Designing a nanobody against a Saprospira cyclophilin-like fold protein

The target is a cyclophilin-like fold protein from Saprospira, or possibly one domain of it. The site considered here spans several strands and loops, mixing aromatic, aliphatic and charged side chains.

Target sequence: MQFQLVNERFMLHGRLFDNAWANALSQELPLKQLLVEDYAGCEKIMRRPKKLQSAQALGGHAARAGELCYYAPWGNLCLFYKDFRYADGLLLLGQVHEPAQSWSSIDDIYFDFQLIH

Starting nanobody (VHH) sequence: QVQLQESGGGLVQPGGSLTLSCAASGYDDDILAMGWFRQAPGKENEGVAAITLDGDFTTYADSVKGRFTISRDNAKDTVYLRMNSLKPEDTAIYYCASIDERSRYMFDPTYWGQGTQVTVSS

Structure prediction before any mutation:
């Protein structure tokens, strides 16, 4: 599945992988007016009011730059622009196609998160 | 100001059990999780266990899985660490910690308690 993070000034493209947690996110799209905030100089986070639901057991992941993840304990979507250490509860969902340098400076900007054809 | 009050430490024989408790009070920020950390003599501080305040996610250090259980009081900002099958290697000062939205992950505490000594010895 292909997706966009889009607003009137910016457009990012990526794909969701075929796994239970990524499929759970796809069922919730589109998400409108999603605030994208920088977190700790390593990732962008998108906070959600409701946690994702899936029958697949939680695991962990060591994120790499460009990856879209879900951090289950807080219910956040995480878009990494630097590599990150293994974290229990961090789940790989997909990746953004644009190089991290092109979007790593984004902070406090609203986006729509939507599937594309 | 967050205040964290630990209790339940002490001396116990190998194979024994203890339950630590920690009450949180006096905070202005939303606490997302609470947990326990420990520091043995001459060793680095390590995360032991943490639980989200909604109770739906727990995490444990590999060294304590199957022996320790973290839980919380649904009505209060209190967490417990039930420690079973204690070993001499578990000897440490145990610190309660609170984790709020400024933390990246569950083992990145925002505030710390004073600590309570657990000694496992014959």
């Amino acid at each position: 599945m292909q997706f966009q993070l889009v607003n009137e000034r910016f457009m990012l493209h990526g794909r969701l992988f075929d796994n239970a947690w990524a499929n759970a996110l796809s069922q919730e799209l589109p998400l409108k007016q999603l605030l994208v905030e920088d977190y700790a100089g390593c990732e962008k986070i998108m906070r959600r009011p409701k946690k994702l639901q899936s029958a697949q057991a939680l695991g962990g992941h060591a994120a790499r730059a460009g990856e879209l993840c879900y951090y289950a304990p807080w219910g956040n979507l995480c878009l990494f622009y630097k590599d990150f250490r293994y974290a229990d509860g961090l789940l790989l969902l997909g990746q953004v196609h644009e190089p991290a340098q092109s979007w790593s400076s984004i902070d406090d900007i609203y986006f729509d998160f939507q599937l594309i054809h | 100001q967050v205040q964290l009050q630990e209790s339940g430490g002490g001396l116990v024989q190998p194979g024994g059990s203890l339950t630590l408790s920690c009450a949180a009070s006096g905070y202005d920020d939303d606490i997302l999780a609470m947990g326990w950390f420990r520091q043995a003599p001459g060793k680095e501080n390590e995360g032991v266990a943490a639980i989200t305040l909604d109770g739906d996610f727990t995490t444990y250090a590999d060294s304590v899985k199957g022996r320790f259980t973290i839980s919380r009081d649904n009505a209060k900002d209190t967490v417990y660490l039930r420690m079973n099958s204690l070993k001499p290697e578990d000897t440490a000062i145990y610190y309660c910690a609170s984790i709020d939205e400024r933390s990246r992950y569950m083992f990145d505490p925002t505030y710390w308690g004073q600590g309570t000594q657990v000694t496992v010895s014959s």

All structures and binding outcomes here come from computational prediction rather than measurement. Mutations are always in the binder, whose residues are numbered sequentially, not by an antibody scheme.

Problem: How does the I99->T variant stack up against the starting design?

Solution: Predicted binding is roughly level, so the starting design stays. CDR3 gains a smaller, polar residue, but neither design docks reliably enough to assign contacts.

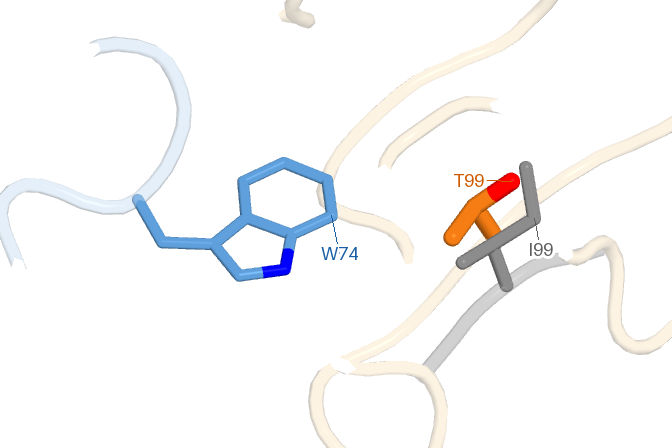
I99->T beside target W74, with the old side chain gray, the new one orange and the target blue. Only one of the repeated predictions is pictured each time, with dashes for its possible hydrogen bonds; the text goes by what most predictions agree on, which may be fewer bonds.

Problem: If we make T52->V + D56->G, do we lose affinity?

Solution: Yes, predicted affinity falls. CDR2 gives up a hydroxyl and a negative charge, but with docking still uncertain, no contact explains the loss.

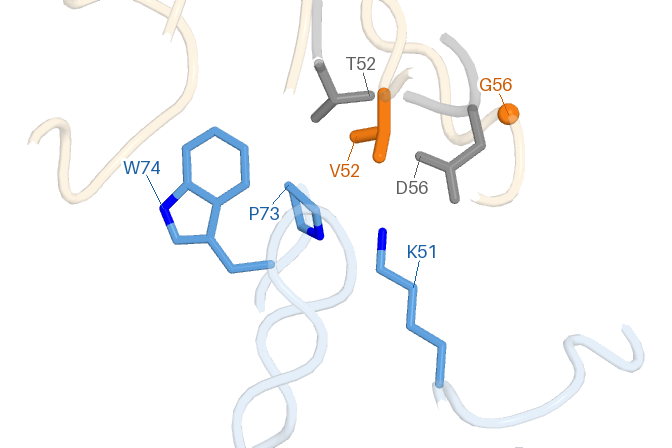
T52->V + D56->G with target K51, P73 and W74.

Problem: Does F57->Y bring about stronger binding than the starting design has?

Solution: No, modelled binding weakens. This CDR2 ring gains only a hydroxyl, and without a dependable pose the cause is unclear.

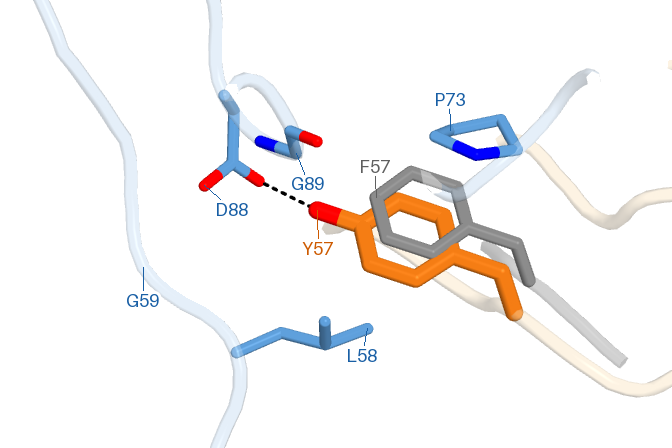
F57->Y with target L58, P73 and D88.

Problem: How does T59->Y compare with the starting design?

Solution: It is predicted to fall behind. A bulky ring replaces a small CDR2 side chain, again with no trustworthy contacts to interpret.

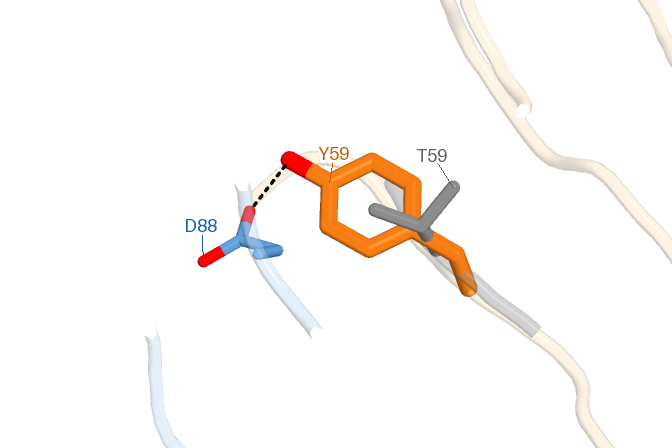
T59->Y beside target D88.

Problem: Does making F57->V cost affinity?

Solution: Yes, computed affinity drops. Docking remains unresolved, but phenylalanine outperforms both a smaller and a more polar replacement.

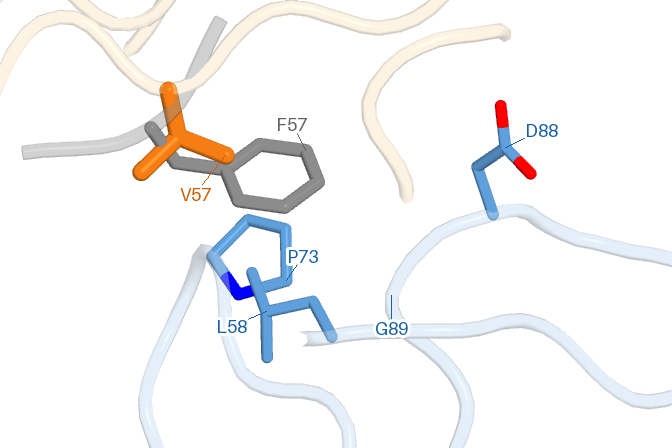
F57->V with target L58, P73 and D88.

Problem: Does M106->I strengthen binding?

Solution: Yes, stronger binding is predicted, making this the best design so far. The previously uncertain complex now has a well-defined pose, in which CDR3's I106 rests against target W74 and its backbone hydrogen-bonds to target Y71. Branched isoleucine is less flexible than methionine and may steady the loop.

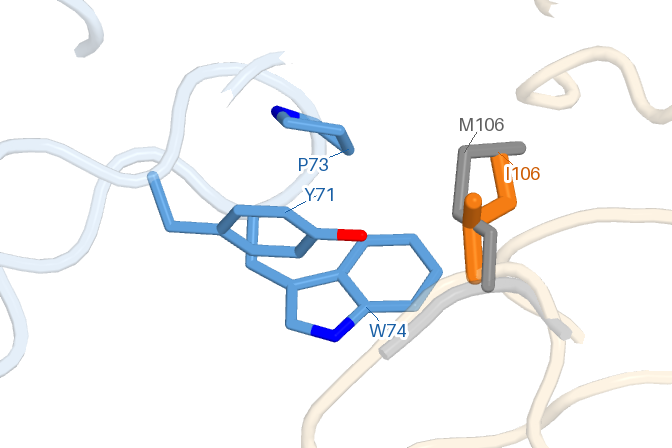
M106->I with target Y71, P73 and W74.

Problem: How does T52->L + D54->E stack up against the best design so far?

Solution: It is roughly level in prediction and is not kept. In CDR2, L52 retains threonine's contact with target P73 and also reaches W74, while E54 loses aspartate's salt bridge to target K51. Elsewhere, binder R104 meets target F84, and binder A33 leaves target W74. Gains and losses may cancel.

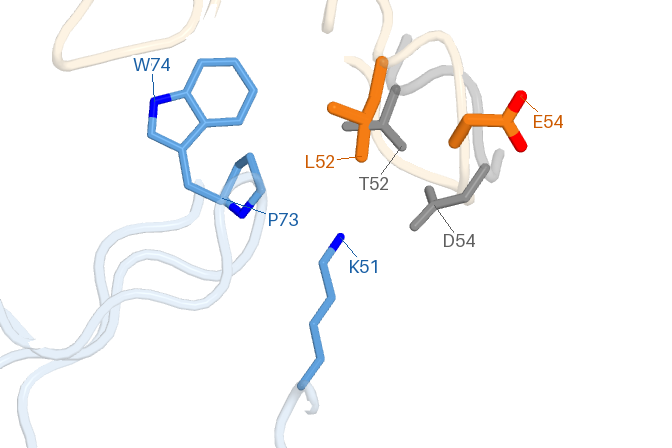
T52->L + D54->E with target K51, P73 and W74.

Problem: If we make F57->I + E101->I, do we lose affinity?

Solution: Yes, predicted affinity falls sharply, and docking becomes uncertain. Beforehand, binder F57 lies against target L58, P73, D88 and G89, while CDR3's E101 only grazes target R47. Losing the broad ring is a plausible cause, though the mutations are not separated.

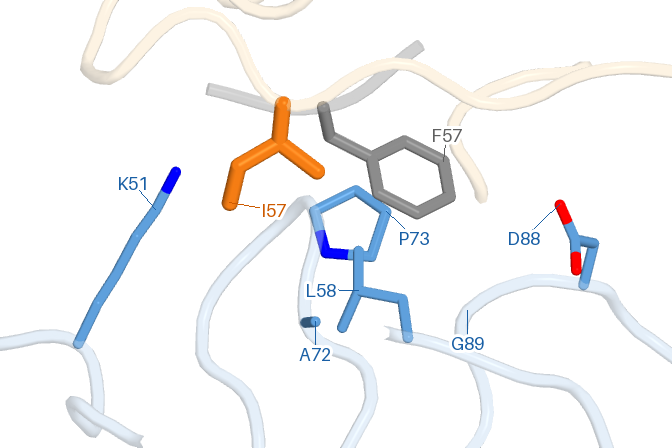
F57->I with target L58, P73, D88 and G89.

Problem: Does T59->H bring about stronger binding?

Solution: No, modelled binding weakens greatly, and no reliable pose remains. Binder T59 hydrogen-bonds to target D88. Histidine, like tyrosine earlier, may be too bulky to take its place.

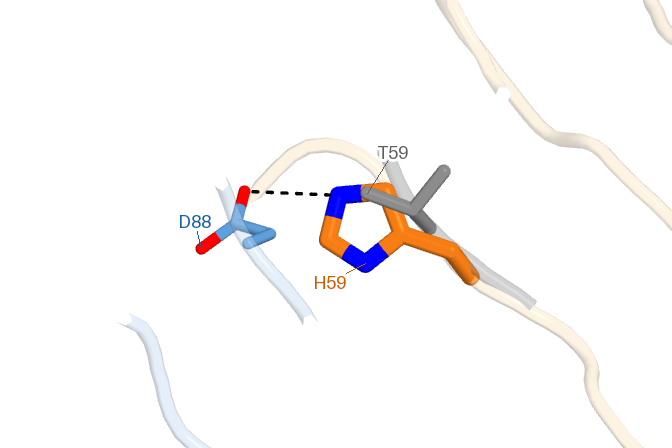
T59->H beside target D88.

Problem: Where does R104->K stand against the best design so far?

Solution: Predicted binding is about equal, so arginine stays. Both CDR3 residues touch target Y39 and I45 and make a backbone hydrogen bond to target W74. Lysine also contacts target R47, where repulsion between positive charges may offset the added packing.

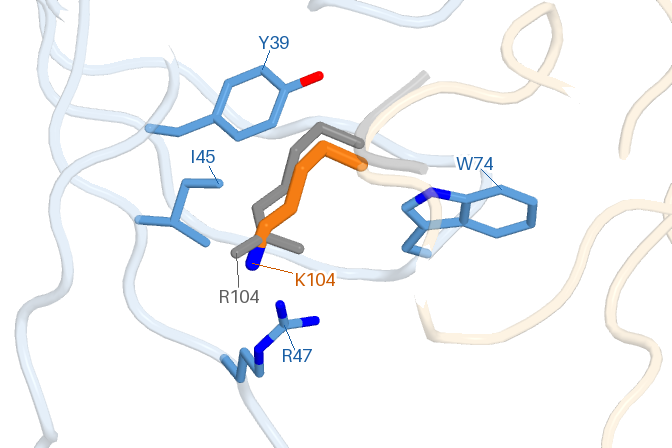
R104->K with target Y39, I45, R47 and W74.

Problem: Do we give up affinity with I99->W + Y105->L?

Solution: Yes, computed affinity drops steeply, and the pose is no longer dependable. In the unmutated CDR3, I99 touches target W74, while Y105 hydrogen-bonds to target E43 and nestles against target Y71, F84 and A87. Tryptophan may crowd its spot, and leucine lacks tyrosine's ring and hydroxyl. Either could be responsible.

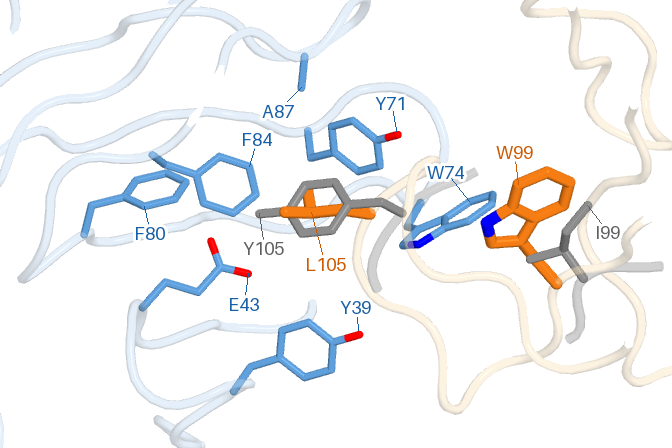
I99->W + Y105->L with target E43, Y71, W74 and F84.

Problem: Does T52->L + F57->Y tighten binding?

Solution: No, predicted binding is far weaker, with no clear docking. Both original residues touch target P73. Since tyrosine at 57 also hurts the starting design, and L52 is tolerated alongside E54, the added hydroxyl is the likelier culprit, perhaps disturbing a close fit.

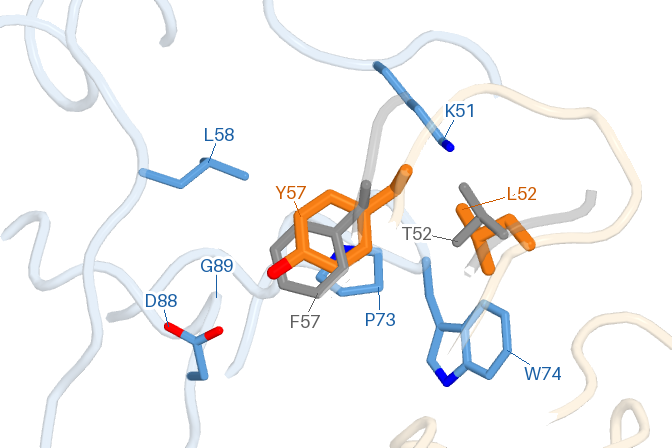
T52->L + F57->Y with target L58, P73, W74 and D88.

Problem: How does I99->T + R104->Y stack up against the best design so far?

Solution: It is predicted to come out ahead, and both mutations carry forward. T99 keeps the contact with target W74. Y104 loses arginine's backbone bond to that tryptophan, but still meets target Y39 and I45, adds R47 and hydrogen-bonds to target E37. Hydrogen bonds also appear from binder E101's backbone to target R47 and from binder D108 to target Y39. A neutral ring may suit the surroundings of target R47 better than a positive charge, though neither mutation is tested alone on this background.

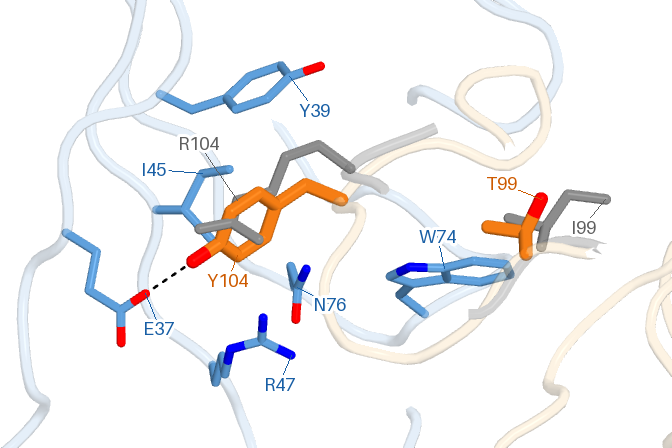
I99->T + R104->Y with target E37, Y39, I45, R47 and W74.

Problem: If we make D108->E, do we lose affinity?

Solution: No, predicted affinity rises, and the mutation is kept. This CDR3 residue retains its hydrogen bond to target Y39 and gains a salt bridge with target R85. The extra methylene probably brings the carboxylate within reach.

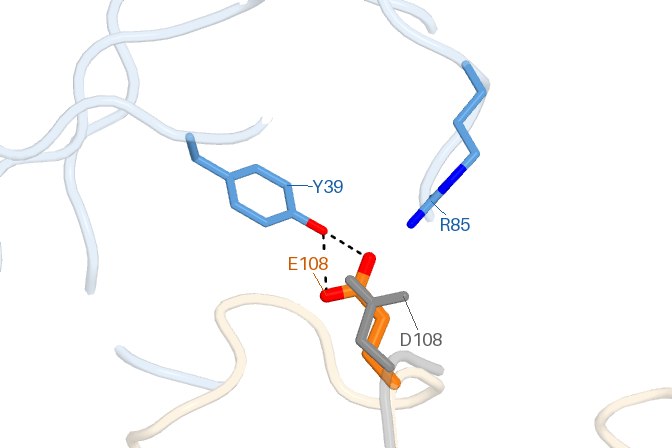
D108->E with target Y39 and R85.

Problem: Does L32->Y + Y105->D bring about stronger binding?

Solution: No, modelled binding is much weaker, and placement becomes unreliable. Beforehand, CDR1's L32 touches target W74, while binder Y105 sits among target Y39, Y71, F84 and A87 and hydrogen-bonds to target E43. Aspartate would forfeit the aromatic packing and could repel that glutamate. The larger residue at 32 may contribute too.

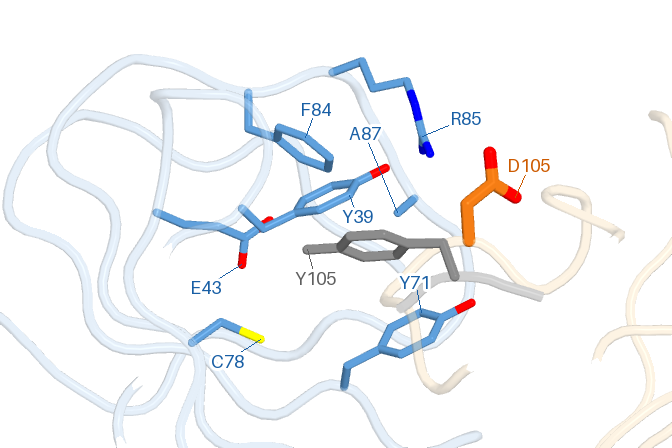
Y105->D laid onto the earlier design's pose, with target Y39, E43, Y71 and F84.

Problem: How does Y105->S + I106->E compare with the best design so far?

Solution: It trails far behind in prediction, without a settled pose. Serine removes the ring that meets target Y39, E43, Y71 and F84, while glutamate puts a charge where isoleucine lies against target W74. Both plausibly erode hydrophobic packing.

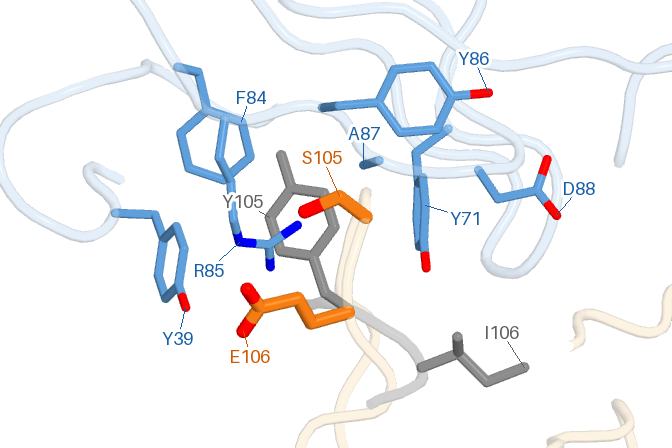
Y105->S + I106->E laid onto the earlier design's pose, with target Y39, Y71 and F84.

Problem: Does L32->F + D100->S cost affinity?

Solution: Yes, the predicted loss is large, and docking turns uncertain. Binder L32 leans on target W74, which CDR3's D100 merely brushes. A ring at 32 may be too bulky, or D100 may support the loop's shape, but this pair cannot tell us which.

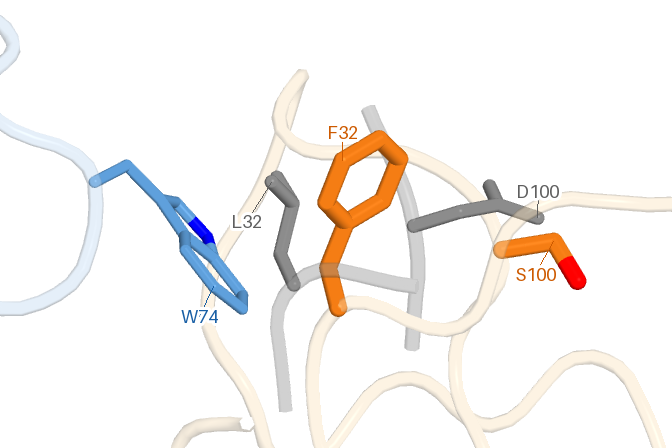
L32->F + D100->S around target W74.

Problem: Does T52->Q give stronger binding?

Solution: No, computed binding weakens greatly. Glutamine keeps the contact with target P73 and adds hydrogen bonds to its backbone and to target K51, yet binder A33 and T99 both lose contact with target W74. The new bonds apparently cannot make up for disturbed packing around the tryptophan.

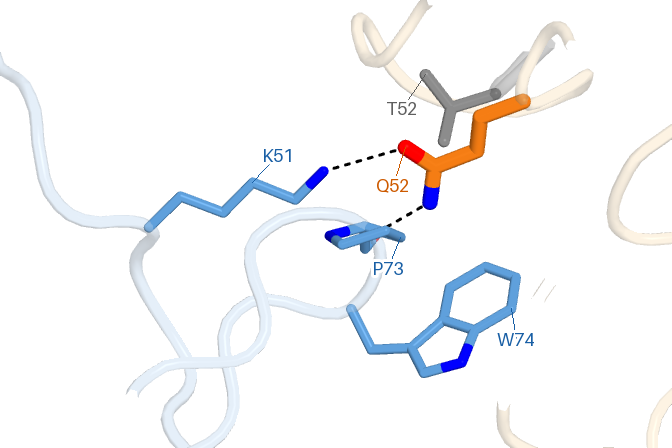
T52->Q with target K51, P73 and W74.

Problem: How does E101->R + T110->N stack up against the best design so far?

Solution: It moves ahead in predicted binding, and both CDR3 mutations are kept. Residue 101 makes a backbone hydrogen bond to target R47 before and after, and neither residue at 110 touches the target consistently. The contacts do not explain this gain.

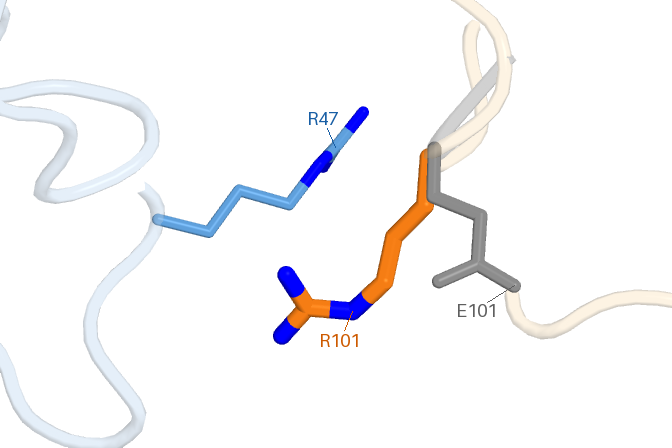
E101->R beside target R47.

The best design overall carries I99->T + E101->R + R104->Y + M106->I + D108->E + T110->N. It has a confidently modelled interface and is predicted to bind far better than the start.

Final sequence: QVQLQESGGGLVQPGGSLTLSCAASGYDDDILAMGWFRQAPGKENEGVAAITLDGDFTTYADSVKGRFTISRDNAKDTVYLRMNSLKPEDTAIYYCASTDRRSYYIFEPNYWGQGTQVTVSS

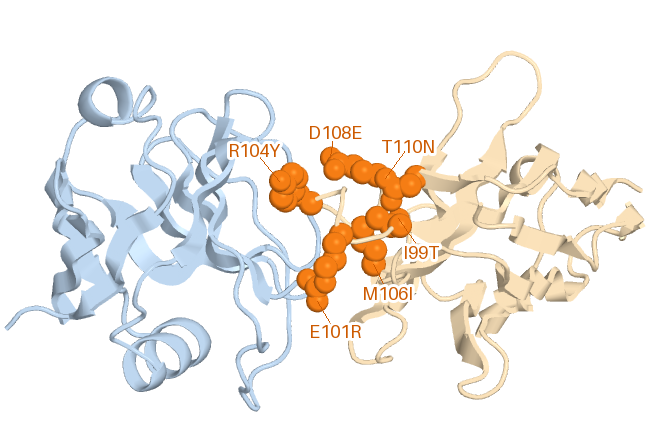
The final complex, with the target pale blue, the binder pale orange and side chains that differ from the start as orange spheres.

What does this target want from a binder? The predictions favor close packing around target W74, supplied by binder L32, A33, T99 and I106, with isoleucine preferred to methionine at 106. They favor tyrosines at binder 104 and 105, whose rings cover nonpolar surface while the residues hydrogen-bond to target E37 and E43, and an acid at 108 long enough to reach target R85. In CDR2, they favor phenylalanine at 57 and small threonines at 52 and 59. Binder D54 and D56 pair with target K51, although one variant loses the D54 bridge at no net predicted cost.

The predictions argue against replacing binder F57, putting a ring at 59 or placing glutamine at 52. Aromatics at 32 and nonaromatic residues at 105 also fare poorly, though only in paired mutations. Above all, they favor adding polar contacts only where the existing packing is preserved.